# Nanobody design against a teleost fatty-acid binding protein

The target was a cytosolic fatty-acid binding proteins domain-containing protein from Teleostei.

Target sequence: MGGGEGCEYLNRVRSPRTLLCPACLGTAQALSSPSLVLHSQHTMAFSGKWETESQEGYEEFCKLLGIPDDIIEKGRNYKLITEVVQNGEEFTWTQVYPTNKTVSNKFVIGQECDMETIGGKKFKATVTMEGGKLSTSFPKYHHTSEISGGKLIEISTTGSVVLKRTSKKI

Starting nanobody (numbered sequentially, as is the target): QVQLVESGGGLVQPGRSLRLSCAASGYTEDIFNMAWYRQAPGKQRELVASILGDIFEYYADSVKGRFTISRDNGKNTVYLQMNSLKPEDTAVYYCNVNPNEYWGQGTQVTVSS

The two are predicted to dock like this:
């Protein structure tokens, strides 16, 4: 639920917020001198403009937060635009909501960074990258992002509930 | 046995503030989410706010910008800061752990001039 994208998104029918984006939770791990091998590979793999095309586990995740069925339904088909600018280990991860509200987070792999959700909640996160996959972990939440089959795949896990968001490049 | 103890309700004038607390005890595992619901006379119980971990927060539109949910690090205690209270906020407020699993006894909040 990094930033709680799905659920925060539902919290505003006309102005959805999100708690489930990589940018909101970010991912982090060892910074500096990360293997020079990592530096030379996929330096821009996440860069692009991504549009959400499907979500699995969306309803279960929202119900975990207690969100009413009618609000869940209203948000089911909203398409989040995610704009990523990756420059090596530096990321600017911007989420654009249907109402043109945006939240943008900048992070560096391995460095603890200040981040913010669309609702203004501030938190600290450290993003890691292993094998081209971005990860972050909190005591009760884990998030990953990767490029697979030309699509941005984000997986958020809390307890036994898994939310998977698939986005296409546009 | 899991127990939820709410406190902080009361009678206040419109525009004032209250802070509700809910302490969970008897729970042997980390609590993933905690929530506040309310039920006004003659109305169905509605979700007011919920928090998952320290990060994800949800607010009903009717309270957004006025209410803030929070929890203590390392404690199973959730708070609801209610600012700029309105007569419409009059209700019994219930604490909930893991949606629909455990409920508190409720604490009355009455906002009247």
């Amino acid at each position: 639920m990094g930033g709680g994208e799905g659920c925060e998104y539902l919290n505003r029918v006309r102005s959805p917020r999100t708690l489930l984006c990589p940018a909101c939770l970010g991912t982090a791990q060892a910074l500096s001198s990360p293997s020079l091998v990592l530096h030379s590979q996929h330096t821009m793999a996440f860069s692009g403009k991504w549009e959400t095309e499907s979500q699995e586990g969306y309803e279960e995740f929202c119900k975990l937060l207690g969100i009413p069925d009618d609000i869940i339904e209203k948000g089911r088909n909203y398409k989040l635009i995610t704009e990523v600018v990756q420059n090596g280990e530096e990321f600017t991860w911007t989420q654009v909501y249907p109402t043109n509200k945006t939240v943008s987070n900048k992070f560096v792999i391995g460095q603890e960074c200040d981040m913010e959700t669309i609702g203004g909640k501030k938190f600290k996160a450290t993003v890691t990258m292993e094998g081209g996959k971005l990860s972050t972990s909190f005591p009760k939440y884990h998030h990953t992002s990767e490029i697979s089959g030309g699509k941005l795949i984000e997986i958020s896990t809390t307890g036994s509930v898994v939310l998977k968001r698939t986005s296409k490049k546009i | 046995q899991v127990q939820l103890v709410e406190s902080g309700g009361g009678l206040v004038q419109p525009g004032r503030s209250l802070r509700l607390s809910c302490a969970a005890s008897g729970y042997t595992e980390d609590i993933f989410n905690m929530a506040w619901y309310r039920q006004a006379p003659g109305k169905q119980r509605e979700l007011v706010a919920s928090i998952l971990g320290d990060i994800f927060e949800y607010y009903a539109d009717s309270v957004k910008g006025r209410f803030t949910i929070s929890r203590d690090n390392g404690k199973n205690t959730v708070y609801l800061q209610m600012n700029s209270l309105k007569p419409e906020d009059t209700a019994v407020y219930y604490c909930n752990v893991n949606p629909n699993e455990y409920w508190g006894q409720g604490t009355q909040v009455t906002v009247s001039s």

All structures and binding effects described here were computed, not measured.

Step 1. F32I, in CDR1, was predicted to be strongly beneficial and became the reference. F32 had rested against target K140, T158 and G159, and isoleucine kept the first two contacts. As the pose shifted, binder D30 formed a salt bridge with target K140 and binder N33 packed against target L65. Binder K64 also left the like-charged target R12, although binder E57 and P99 lost some packing. The smaller, aliphatic side chain may have let CDR1 settle more favorably.

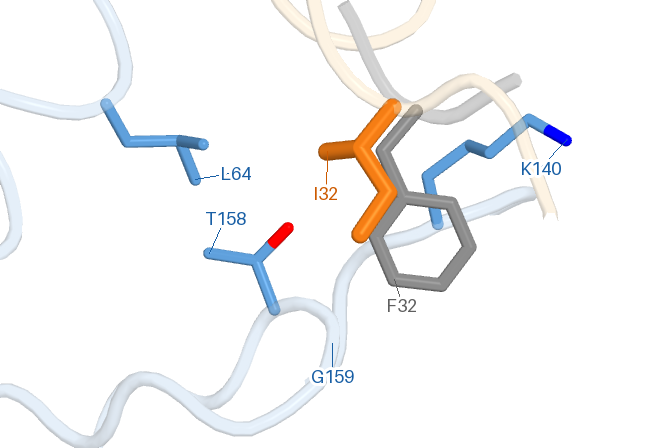
F32I beside target L64, K140, T158 and G159, with the old side chain gray, the new one orange and target residues blue. Each close-up shows one of several predicted models, with close polar atoms joined by dashes; the discussion ignores those that don't recur across predictions.

Step 2. For D30Q/Y58D/P99D, the predicted effect was strongly negative, and no reliable pose emerged. The substitutions removed the charge that paired with target K140, replaced a CDR2 ring lying on target I67, and put an acid where CDR3 had grazed target L64. Carboxylates beside nonpolar residues were a plausible cost, but the three effects could not be separated.

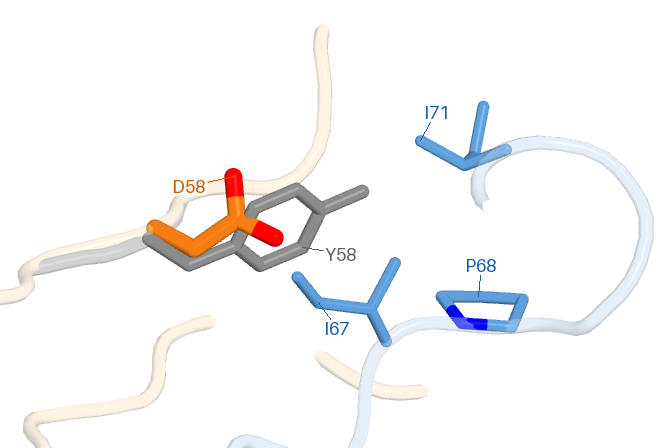
Y58D overlaid on the earlier pose, near target I67, P68 and I71.

Step 3. I31D/L52T/I55E was predicted to be very harmful, leaving the binder's placement uncertain. I31 had only brushed target K140, but in CDR2, L52 had packed against target L64, L65 and T158, and I55 against target F123 and F138. A small polar residue and a charged one probably suited these largely hydrophobic surfaces poorly.

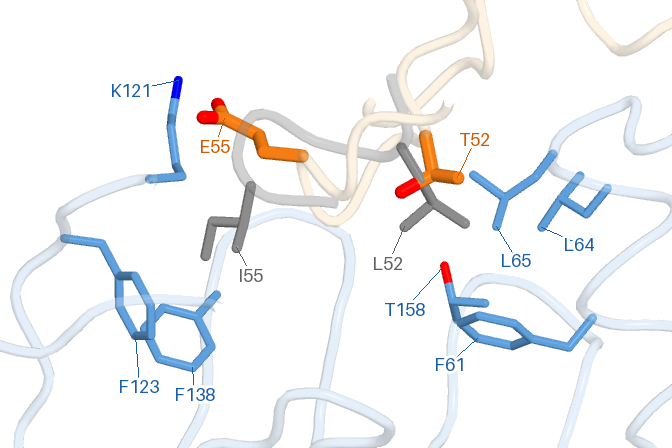
L52T and I55E overlaid on the earlier pose, with target F61, L64, L65, F123 and F138.

Step 4. I31L/S50R/D54A was predicted to be highly deleterious and gave no dependable model of the complex. In CDR2, S50 had hydrogen-bonded to the backbone of target L65, where arginine may have been too long to fit. D54 had made a backbone hydrogen bond with target K121, which alanine could in principle retain, and the change at 31 was conservative.

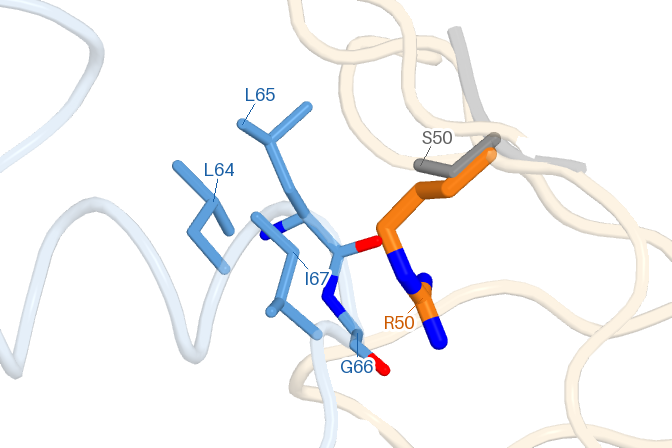
S50R overlaid on the earlier pose, beside target L64, L65, G66 and I67.

Step 5. The predicted effect of I32Y/S50D/D54E was also strongly negative, with no trustworthy pose. Tyrosine returned a ring to the site beside target K140 and T158, and glutamate lengthened the residue bonded to target K121. Aspartate at 50, which normally cannot donate a side-chain hydrogen bond, may have been a poor partner for the backbone of target L65.

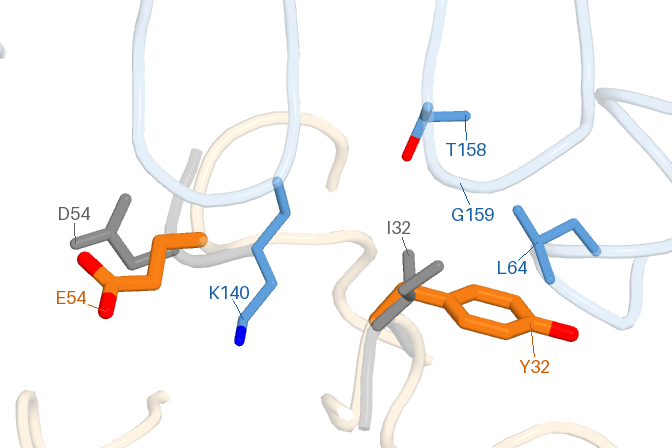
I32Y and D54E overlaid on the earlier pose, with target L64, K140, T158 and G159.

Step 6. D30L/F56K was predicted to be very harmful, and the binder could not be placed with confidence. Leucine could not keep the salt bridge to target K140, while lysine replaced a CDR2 ring that had packed against target Y141. Both substitutions also made the binder more positive, which may have been unfavorable near the target's lysines.

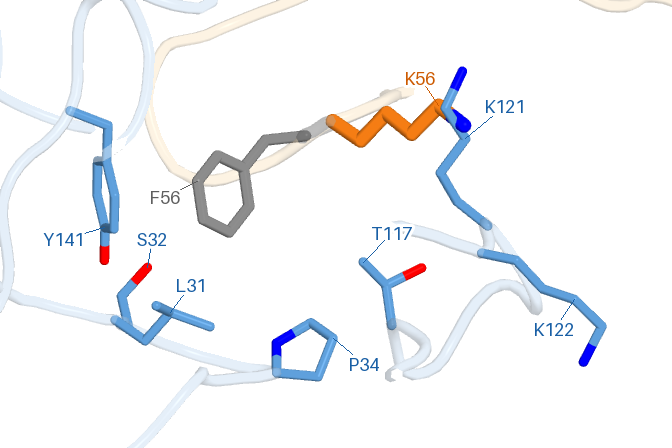
F56K overlaid on the earlier pose, near target T117, K121 and Y141.

Step 7. E29D/I32Y/N33R, all in CDR1, had a large negative predicted effect. Neither residue at 29 made steady contact. In a shifted pose, Y32 lay against target L64 and G159 instead of K140 and T158. R33 kept the hydrogen bond to the backbone of target L64 but lost the asparagine's packing on L64 and L65, while binder P99 regained contact with L64. The two larger side chains may have unseated the loop.

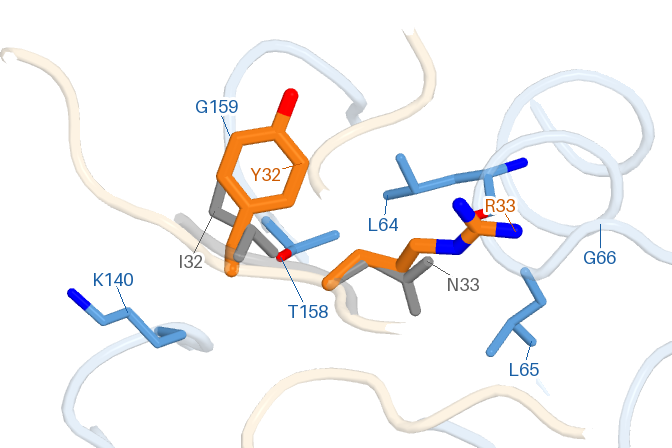
I32Y and N33R near target L64, L65, K140 and G159, with the old binder overlaid on the new pose.

Step 8. G53V/E57I, in CDR2, was predicted to be helpful, and both substitutions entered the reference. Glycine had hardly reached target K140, whereas valine packed against both K140 and Y141. I57 exchanged a salt bridge with target K121 for packing against that lysine, whose stem is nonpolar. The pose moved, and binder S50 gained packing on target L65 as binder N33 lost it. Binder D30 gave up its salt bridge, and binder D54 its backbone hydrogen bond. Added nonpolar contact may have outweighed these losses, though neither substitution was tested alone.

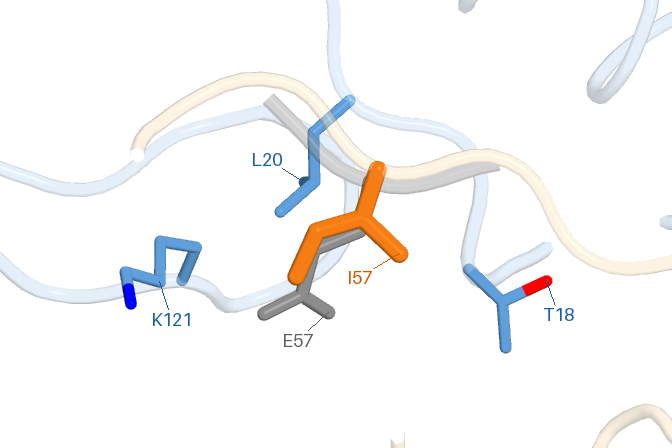
E57I near target T18, L20 and K121, with the old binder overlaid on the new pose.

Step 9. L52F was predicted to be strongly deleterious. Phenylalanine kept leucine's contacts with target F61, L64 and L65 and added L25, Y141 and T158. However, the pose shifted, binder S50 lost both its hydrogen bond and its packing at target L65, and framework L47 left target G66. New contacts from binder I32 and N33 evidently did not compensate. The ring touched more of the target, but its bulk probably displaced neighboring binder residues.

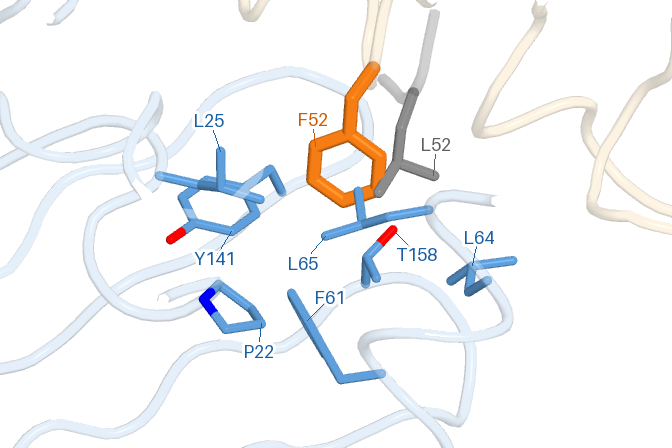
L52F among target L25, F61, L64, L65, Y141 and T158.

Step 10. The predicted effect of P99N/N100S/E101G, in CDR3, was positive, and this variant became the reference. Proline had packed against target L64. In the adjusted pose, asparagine instead hydrogen-bonded to the backbone of target K63 and L64, near a helix end where carbonyls are often available. Positions 100 and 101 made no steady contact before or after. The gain could have come from the new bonds or from altered loop shape or charge.

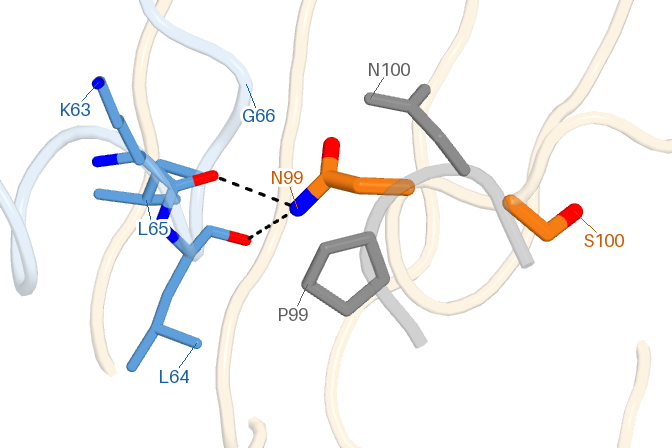
P99N and N100S beside target K63, L64, L65 and G66.

Step 11. I32V/S50W/V53Y was predicted to be very harmful and yielded no convincing pose. Valine shortened a side chain that had touched target L64 and K140. Large rings replaced the serine bonded to target L65 and the valine lying against target K140 and Y141, so crowding was a likely explanation.

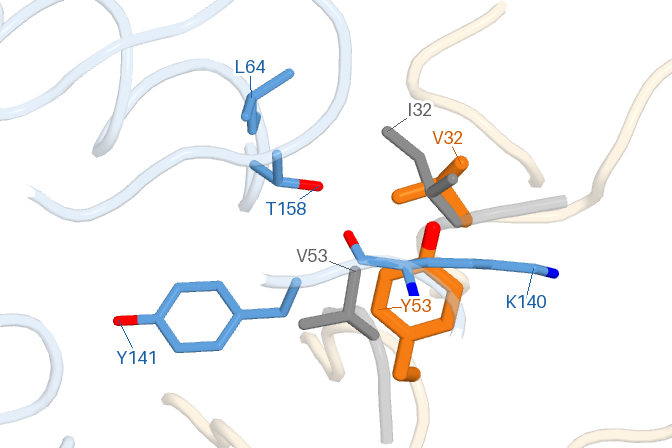
V53Y and I32V overlaid on the earlier pose, with target L64, K140, Y141 and T158.

Step 12. For N33D/V53I, the predicted effect was strongly negative, and the pose was again unresolved. Aspartate lacked the amide donor with which N33 had probably bonded to the backbone of target L64. Isoleucine added only one carbon beside target K140 and Y141. The lost donor seemed the likelier cause, but a tight fit at 53 remained possible.

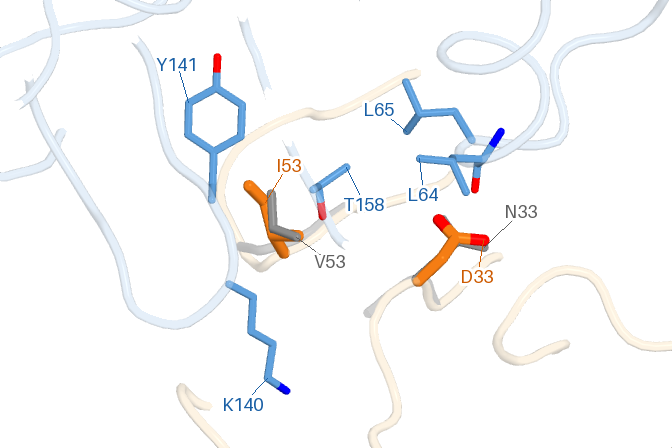
V53I and N33D overlaid on the earlier pose, with target L64, L65, K140 and Y141.

Step 13. I31V/I55T/N99R was predicted to be highly deleterious. V31 lost the backbone hydrogen bond to target K140, and T55 left target F138 and Y141, only skimming K121. R99 traded the asparagine's bonds for packing on target K63, a bond to the I67 backbone and a salt bridge with D69. In the shifted pose, the hydrogen bond from binder N33 moved from target L64 to L65, and binder L47 slid from target G66 to P68. The new salt bridge apparently could not offset the lost hydrophobic packing and the rearrangement.

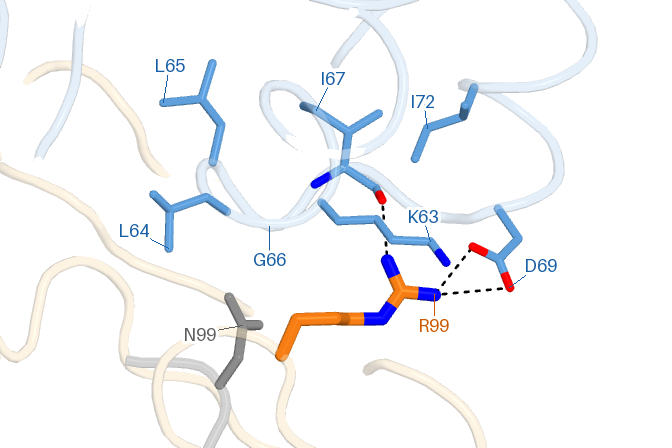
N99R near target K63, L64, I67 and D69.

Step 14. I32L/I57E/N99P was predicted to be beneficial and became the reference, restoring the starting residues at 57 and 99. L32 kept the contacts with target L64 and K140, and E57 still packed against target K121. P99 gave up the asparagine's hydrogen bonds for packing on target L64, but binder N98 now bonded to that residue's backbone. With the change in pose, binder E29 gained a backbone hydrogen bond to target K140 and binder N33 regained packing on target L65, while binder D30 lost its packing on K140. The benefit may have come from how the loops settled together.

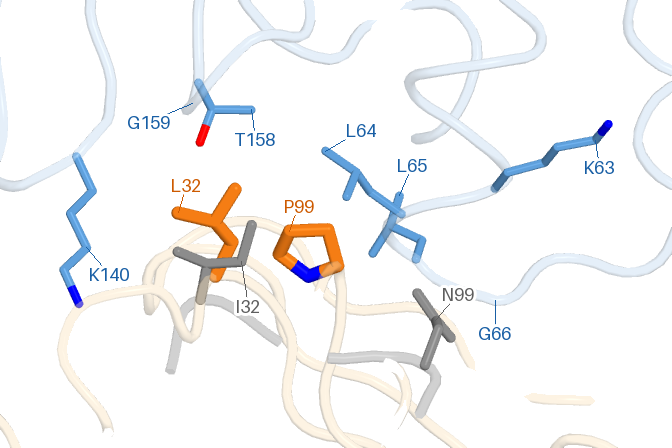
I32L and N99P with target K63, L64, L65, K140 and T158.

Step 15. F56M was predicted to be harmful, so the reference was retained. Methionine preserved the packing on target F61 and Y141 and also reached L25, with a shift in pose. Lost contacts did not explain the result, but a rigid ring may have suited the two aromatic partners better than a flexible chain.

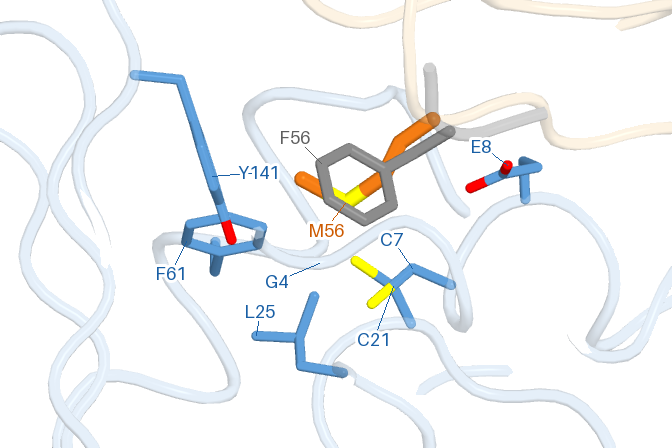
F56M near target L25, F61 and Y141.

The best design came from step 14. It differed from the start by F32L/G53V/N100S/E101G, was predicted to be a large improvement, and had a confidently modelled interface.

Final sequence: QVQLVESGGGLVQPGRSLRLSCAASGYTEDILNMAWYRQAPGKQRELVASILVDIFEYYADSVKGRFTISRDNGKNTVYLQMNSLKPEDTAVYYCNVNPSGYWGQGTQVTVSS

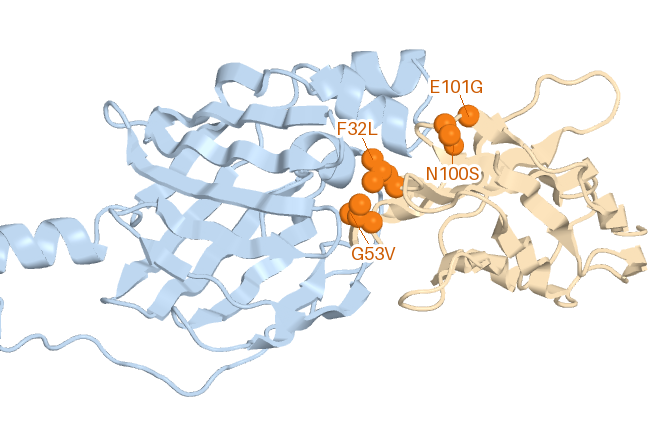
The final complex, with the target pale blue, the binder pale orange and side chains that differ from the start as orange spheres.

The predictions favored closely fitted hydrophobic side chains in CDR2: binder L52 against target F61, L64 and L65, V53 against K140 and Y141, and I55 against F138 and Y141. Rings sat at binder F56, against target F61 and Y141, and at binder Y58, against target I67 and I71. At binder position 32, beside target L64 and K140, they favored a medium-sized aliphatic residue, isoleucine or leucine.

Around this core, the favored design used small, neutral hydrogen-bond donors, binder N33, S50 and N98, to engage the backbone of target K63 to L65. Binder E29, I31 and D54 made backbone hydrogen bonds with target K140 or K121. Salt bridges to those lysines appeared dispensable, and both 57 and 99 accepted more than one kind of residue in improved designs.

The clearest substitutions to avoid, each tested alone, were phenylalanine at binder position 52 and methionine at 56. Charge or bulk at 33 and 50, tyrosine at 32 or 53, and polar residues at 52, 55, 56 or 58 were also disfavored in the predictions, though only in combination with other changes.